Target, regulatory protein GemA: MPDVSSDREYRRRALAKIHIAKKELGLSDEEYRDLVSSAVPGKQSAADLTDGELRLLLDRLAELGWRPRLPRVAERPLPPMVWKARELWLQLHRAGKVHNPSWAALGRFTKRMTGVGDLRRLSVKQATVVIEALKQWLERVE

Starting minibinder: SPFFSLSAFLLNLLDEMEDYTDHEIDEIFKVLSSGDKKKIRKLGKKYPKLFDENADEVAEYMEYLN

Co-folded model of the target and the binder:
Amino acid sequence: MPDVSSDREYRRRALAKIHIAKKELGLSDEEYRDLVSSAVPGKQSAADLTDGELRLLLDRLAELGWRPRLPRVAERPLPPMVWKARELWLQLHRAGKVHNPSWAALGRFTKRMTGVGDLRRLSVKQATVVIEALKQWLERVE
Amino acid sequence: SPFFSLSAFLLNLLDEMEDYTDHEIDEIFKVLSSGDKKKIRKLGKKYPKLFDENADEVAEYMEYLN
């Protein structure tokens, strides 16, 4: 009997890859729908495609120049302490103390404080340093 | 870009989506990859467990990644 769990994983990853490829190639919604229809006539949603049709669509995206990257970064959710640091960063922005509220600006601050800019790789100790610094900053009288 | 990529986020999210249908996955990834904060917040209301009450932060994070 076929491995149903393996088939589901293939489909979920293929759907994710298709949307990643659409974004990286800069395809509009209309261009994407046309691509799906040209690869599999009569279908406009990737979720309606069979496994073979999904492979065909991924082949078409590769023909357009898309190259999937091999994962080289640890694939895990952001640590809870990083979400706490993000919350404090936004509070500082609302208080007028931080001009740029973006994740990239938080990353640059984190790199200055710990030497590590990859928020997914902060140790508990490094995240604690960042959070304490942000709390102290928020509490300062300007 | 090597520290925060759209592909890494979306592939990690799949572990939270084993009970979702293919159409739900397609919708969710379409919205997340758009970077549209309003649509992502709406997505969080439609799928409240998906972002574990962090839809506003996910919206900002996806805008950053896009």
């Amino acid at each position: 009997m076929p491995d149903v769990s393996s088939d589901r994983e293939y489909r979920r990853r293929a759907l994710a890859k298709i949307h990643i490829a659409k974004k990286e190639l800069g395809l509009s919604d209309e261009e994407y729908r046309d691509l799906v229809s040209s690869a599999v006539p009569g279908k406009q949603s990737a979720a309606d495609l069979t496994d073979g049709e999904l492979r065909l669509l991924l082949d078409r995206l590769a023909e357009l120049g898309w190259r999937p990257r091999l994962p080289r970064v640890a694939e895990r959710p952001l640590p809870p302490m990083v979400w706490k640091a993000r919350e404090l960063w936004l509070q500082l922005h609302r208080a007028g103390k931080v001009h740029n509220p973006s994740w990239a600006a938080l990353g640059r601050f984190t790199k200055r404080m710990t030497g590590v800019g990859d928020l997914r790789r902060l140790s508990v100790k490094q995240a604690t340093v960042v959070i304490e610094a942000l709390k102290q900053w928020l509490e300062r009288v300007e | 870009s090597p520290f925060f990529s759209l592909s890494a986020f979306l592939l990690n999210l799949l572990d939270e989506m084993e009970d979702y249908t293919d159409h739900e996955i397609d919708e969710i990834f379409k919205v997340l990859s758009s970077g549209d904060k309003k649509k992502i917040r709406k997505l969080g209301k439609k799928y409240p467990k998906l972002f574990d009450e962090n839809a506003d932060e996910v919206a900002e994070y996806m805008e950053y990644l896009n």

Nothing here was tested at the bench: all structures and effects on binding are a model's predictions.

## Step 1: Phe3 and Asp26

The binder takes lysine in place of Phe3, in a loop, and tryptophan in place of Asp26, on helix 2. The starting design has no reliable placement on GemA, so its contacts are unknown. The predicted call is reduced binding. This variant cannot be placed either, which leaves the loss unexplained.

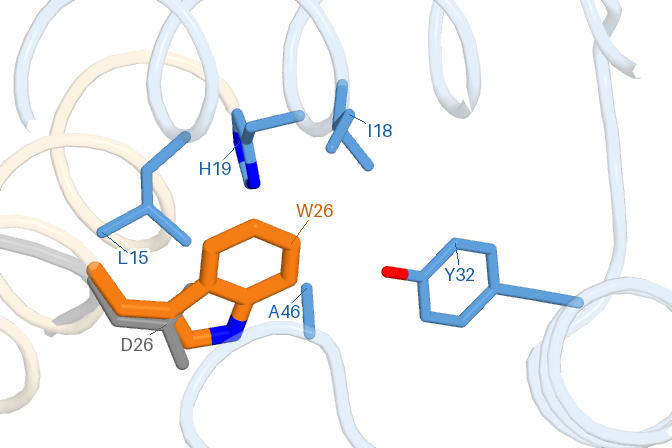
Tryptophan in place of Asp26, with the old side chain gray, the new one orange, and target residues including Leu15, His19 and Tyr32 blue. Each close-up shows one of several predicted models, with close polar atoms joined by dashes; only those that persist from model to model count as bonds in the text.

## Step 2: Asp22 and Lys30

Helix 2 takes leucine in place of Asp22 and isoleucine in place of Lys30, trading two charges for hydrophobic groups. The variant shows reduced predicted binding. No dependable complex emerges to suggest why, and the start remains the incumbent.

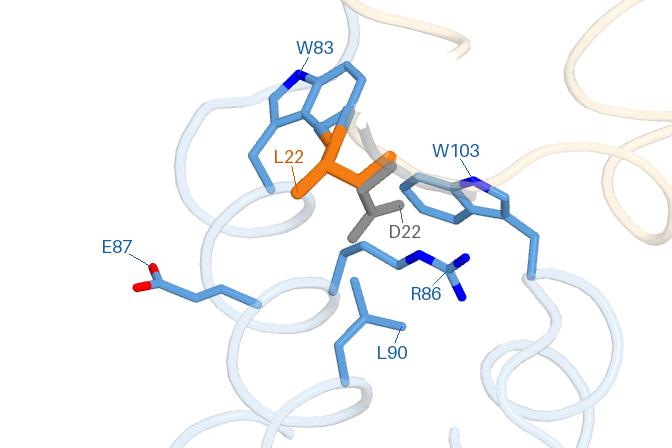
Leucine in place of Asp22, with target Trp83, Arg86 and Trp103.

## Step 3: Phe29 and Tyr61

Next come asparagine in place of Phe29, on helix 2, and glutamate in place of Tyr61, on helix 4. Per the model, the pair appears to compromise binding. Losing two aromatic rings may cost packing, but the placement is too uncertain to tell. Neither mutation is kept.

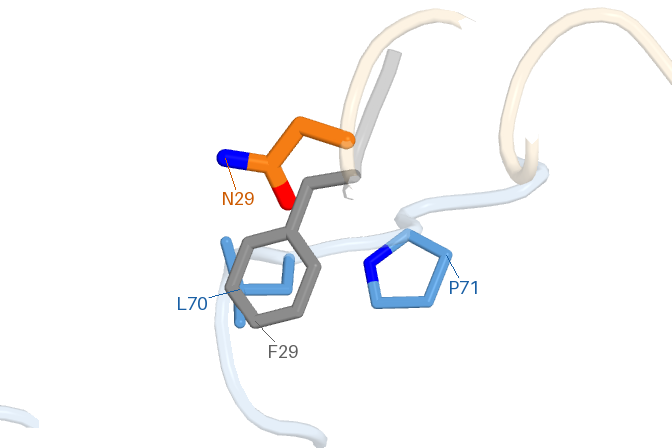
Asparagine in place of Phe29, with target Leu70 and Pro71.

## Step 4: Phe3 and Leu14

This step puts tyrosine in place of Phe3 and, on helix 1, valine in place of Leu14. With both in the binder, the prediction is likely better binding than the incumbent's, and both carry forward.

The binder now has a defined position: Tyr3 grazes target residues Glu75 to Leu78, and Val14 rests against target Arg12. A smaller residue at 14 may let helix 1 settle, though neither mutation can take sole credit.

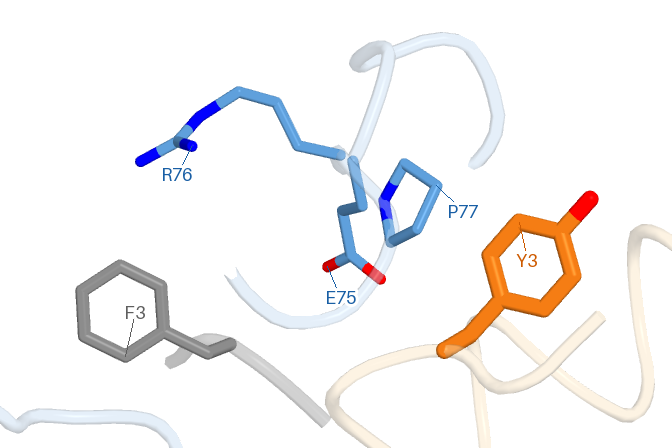
Tyrosine in place of Phe3, with target Glu75, Arg76 and Pro77.

## Step 5: Ala8 and His23

The mutations are valine in place of Ala8, which touches target Glu75 from helix 1, and asparagine in place of His23, which meets target Ala47 and hydrogen-bonds to target Asp48 from helix 2. Frankly, the modelled mutant looks like a long step backward, and it is dropped. Its placement becomes uncertain, perhaps through crowding by valine or asparagine's shorter reach.

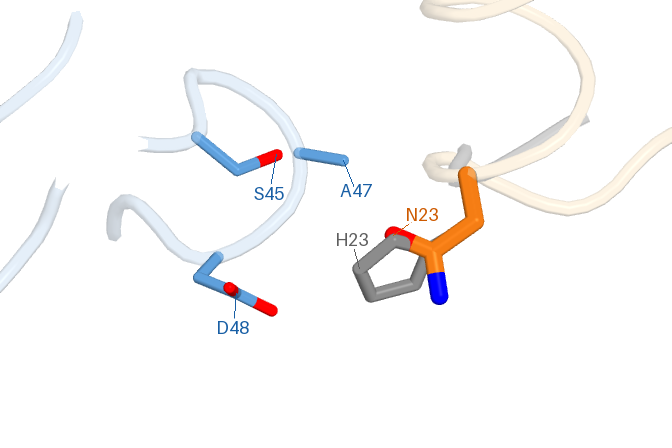
Asparagine in place of His23, with target Ser45, Ala47 and Asp48.

## Step 6: Pro2 and Asn66

The binder's ends take lysine in place of Pro2, which brushes target Pro77 and Leu78, and leucine in place of Asn66, which hydrogen-bonds to target Lys23. The predicted call is sharply reduced binding, so the incumbent stays. No reliable complex remains. Leucine's side chain cannot hydrogen-bond, but either mutation could be responsible.

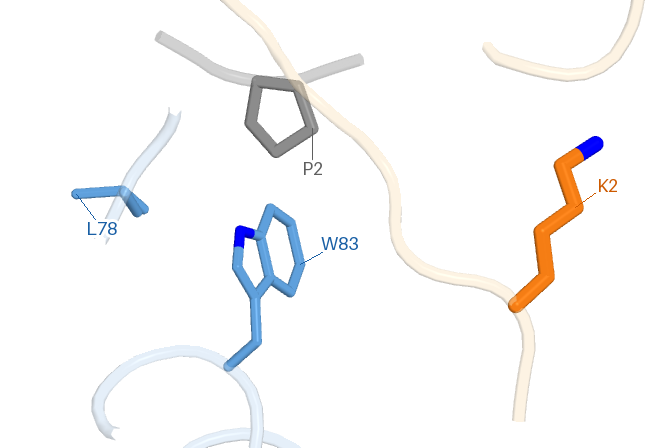
Lysine in place of Pro2, with target Leu78 and Trp83.

## Step 7: Asp22 and Glu57

This variant has glutamate in place of Asp22 and alanine in place of Glu57. Asp22 forms salt bridges with target Arg8 and Arg11 and lies against target Leu15 and Ala47, while Glu57, on helix 4, pairs with target Arg86. The variant shows greatly reduced predicted binding and is set aside. It has no dependable placement, possibly because charge pairing suffers at one or both sites.

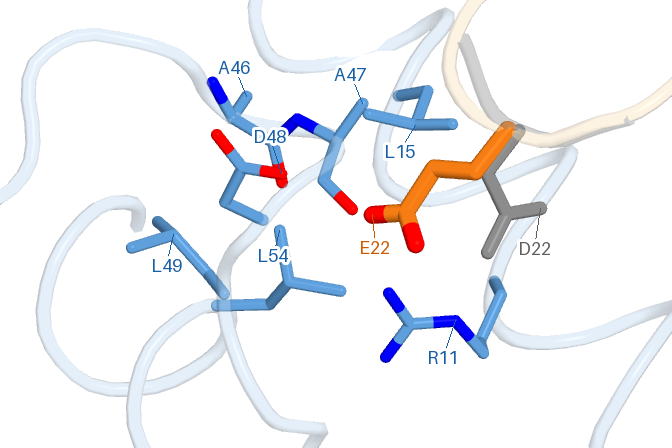
Glutamate in place of Asp22, with target Arg11, Leu15 and Ala47.

## Step 8: Ser33

Helix 2 takes tyrosine in place of Ser33, which lightly touches target His19 and Lys23. Per the model, this appears to compromise binding, and serine stays. The ring lies against target His19, Ile20 and Lys23, but binder Leu10 loses its contact with Ile20. The added bulk seems to displace a more useful interaction.

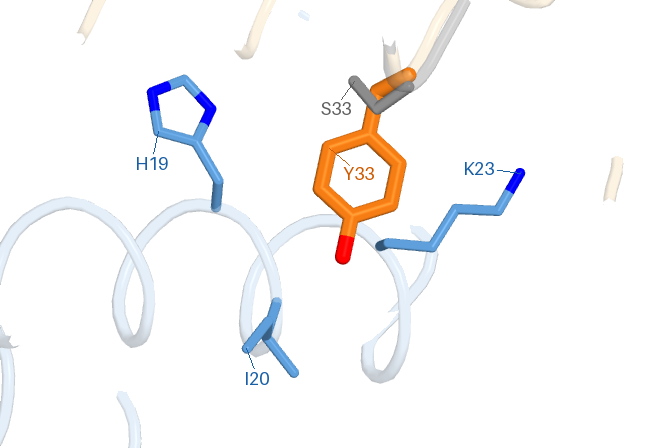
Tyrosine in place of Ser33, with target His19, Ile20 and Lys23.

## Step 9: Leu10

Helix 1 takes phenylalanine in place of Leu10, which sits against target Ile20. The computed result is likely a far poorer binder than the incumbent, and it is discarded. The model can no longer place it with confidence, suggesting that a rigid ring fits badly where leucine sits.

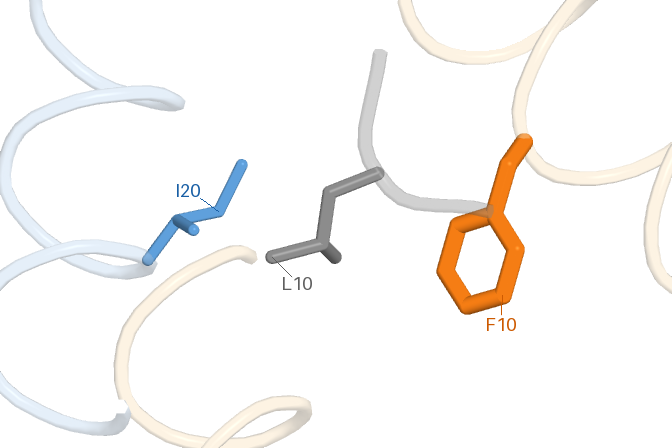
Phenylalanine in place of Leu10, with target Ile20.

## Step 10: Val14

The mutation is alanine in place of Val14, which contacts target Arg12. The modelled mutant looks like a large improvement and becomes the incumbent.

Ala14 keeps that contact and adds a backbone hydrogen bond with Arg12, while binder Leu11 now reaches target Arg13. Alanine probably allows a closer approach, and it also suits a helix better than β-branched valine does.

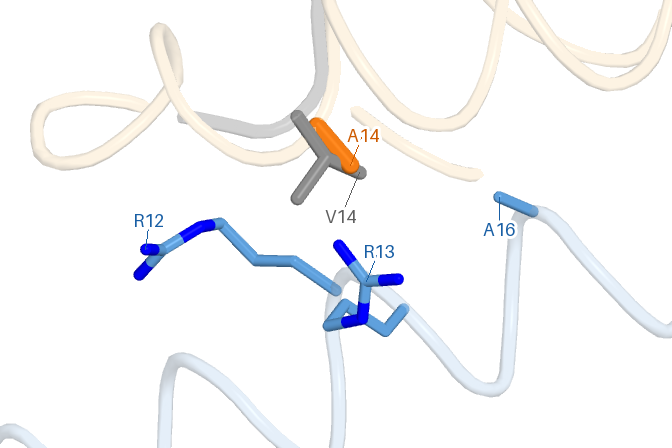
Alanine in place of Val14, with target Arg12, Arg13 and Ala16.

## Step 11: Glu18

A binder loop takes aspartate in place of Glu18, which only skims target Arg8 and Arg12. The predicted call is much weaker binding, so glutamate stays. The complex becomes uncertain even though the charge is preserved, and such light contacts do not explain so large a loss.

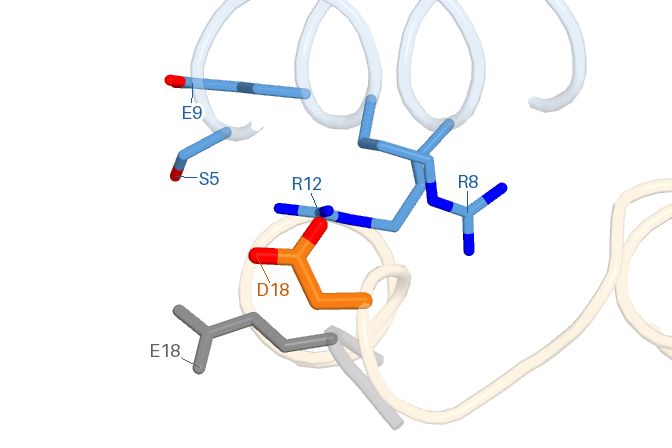
Aspartate in place of Glu18, with target Arg8, Glu9 and Arg12.

## Step 12: Leu6

Helix 1 takes alanine in place of Leu6, which leans on target Lys23. The variant shows reduced predicted binding and is not kept. Ala6 makes no consistent target contact, although binder Ala14 gains one with target Arg13. A methyl group is probably too short to span the gap.

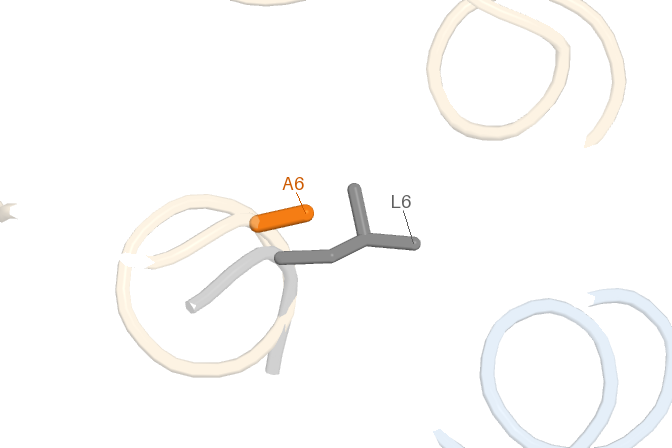
Alanine in place of Leu6, with no target residue near enough to draw.

## Step 13: Met17 and Asp22

Here glutamine in place of Met17, a loop residue grazing target Arg12, accompanies glutamate in place of Asp22, which in this incumbent pairs with target Arg11 and touches target Leu15 and Ala47. Per the model, the pair appears to compromise binding severely, and both are dropped. With no reliable placement, their effects cannot be separated.

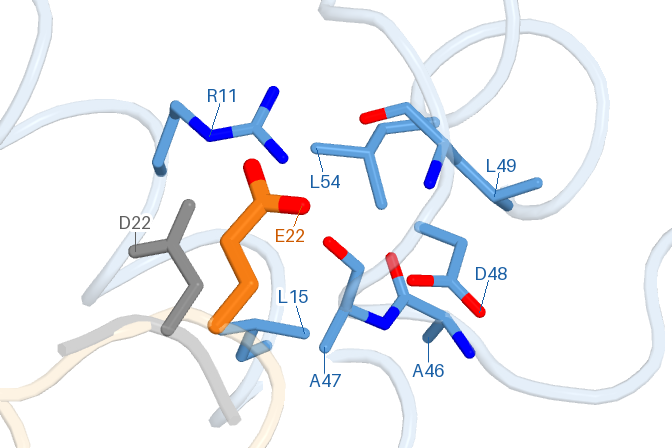
Glutamate in place of Asp22, with target Arg11, Leu15 and Ala47.

## Step 14: Lys30

Helix 2 takes phenylalanine in place of Lys30, which rests on target His19. The computed result is likely a far better binder than the incumbent, and it carries forward.

Phe30 lies against target His19, Asp29, Tyr32 and Arg33, with a backbone hydrogen bond to target Lys22. The binder shifts: its Leu6, Leu10 and Asp26 gain contacts with target Ile20, His19 and Leu15 respectively, while its Asn66 lets go of target Lys23. The flat ring probably fills this partly aromatic patch better than flexible lysine, and brings no positive charge toward Arg33.

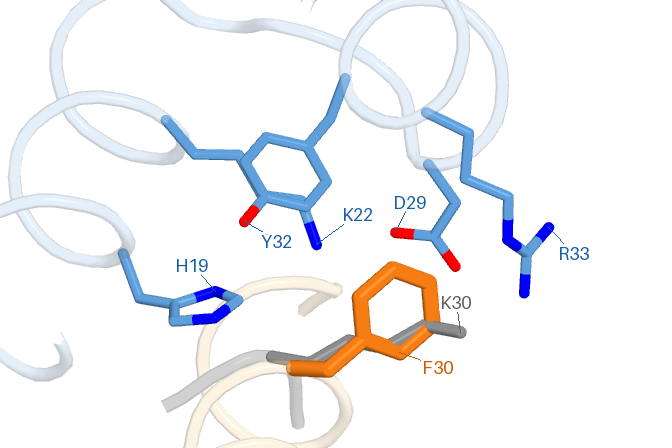
Phenylalanine in place of Lys30, with target His19, Lys22, Asp29, Tyr32 and Arg33.

## Step 15: Phe30

Glycine in place of Phe30 removes the side chain from that same patch. Frankly, the modelled mutant looks like a major setback, and phenylalanine stays.

Gly30 hardly reaches target His19, and the binder shifts. Its Asp26 and Asn66 gain hydrogen bonds, but its Leu6 loses target Ile20, and its Leu10 packing and Ser33 hydrogen bond with His19 disappear. The ring likely anchors these neighbours, and glycine may also loosen the helix.

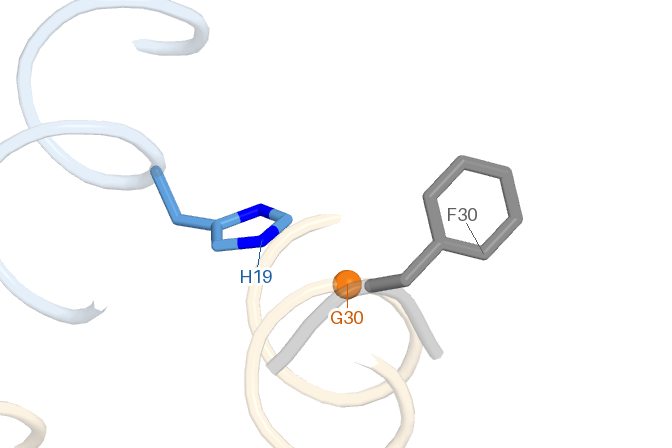
Glycine in place of Phe30, with target His19.

## Step 16: Asp22

Glutamate in place of Asp22 now comes alone. The aspartate bridges target Arg8 and Arg11 and touches target Leu15 and Ala47. The predicted call is greatly reduced binding, so the incumbent stands.

Glu22 keeps Arg11 and Leu15 but loses Arg8 and Ala47. The binder shifts, and its Asp26 also leaves Ala47. One extra methylene apparently misplaces the charge, consistent with steps 7 and 13.

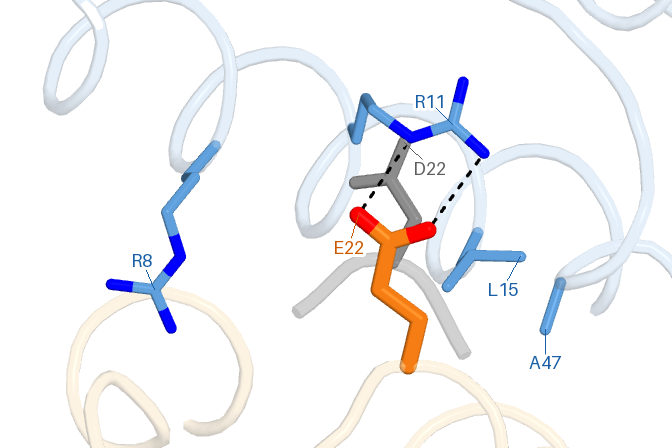
Glutamate in place of Asp22, with target Arg8, Arg11, Leu15 and Ala47.

## What the predictions favor

The best design comes from step 14 and is predicted to bind far better than the start. It carries Tyr3, Ala14 and Phe30: SPYFSLSAFLLNLADEMEDYTDHEIDEIFFVLSSGDKKKIRKLGKKYPKLFDENADEVAEYMEYLN

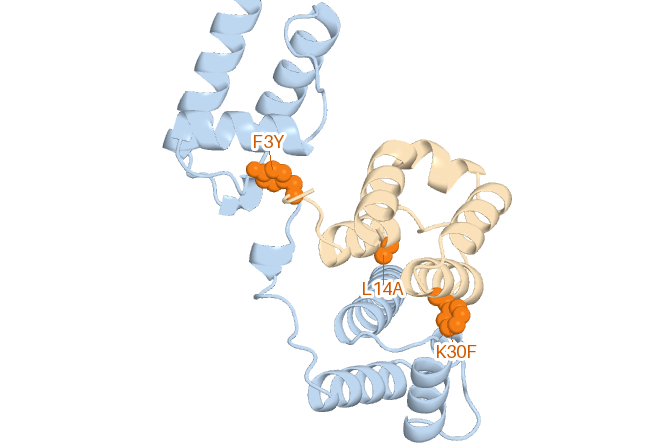
The final complex, with GemA pale blue, the binder pale orange, and side chains that differ from the start as orange spheres.

Two binder helices carry this confidently modelled interface. On helix 1, the predictions favor leucines at 6 and 10 against target Ile20, and a small alanine at 14 against target Arg12. On helix 2, they favor a short acid at 22 for target Arg8 and Arg11, an aromatic ring at 30 by target His19 and Tyr32, and a small polar serine at 33, hydrogen-bonded to target His19 and Lys22.

Binder Leu11, Ile25 and Phe29 add hydrophobic packing, while binder Asp15, His23 and Asp26 make polar contacts with target Arg13, Asp48 and Ser45 respectively. None of these six is varied alone, so their requirements are less certain.

The predictions argue against aromatic bulk at binder positions 10 and 33, trimming 6 or 30, and treating aspartate and glutamate as interchangeable at 18 or 22.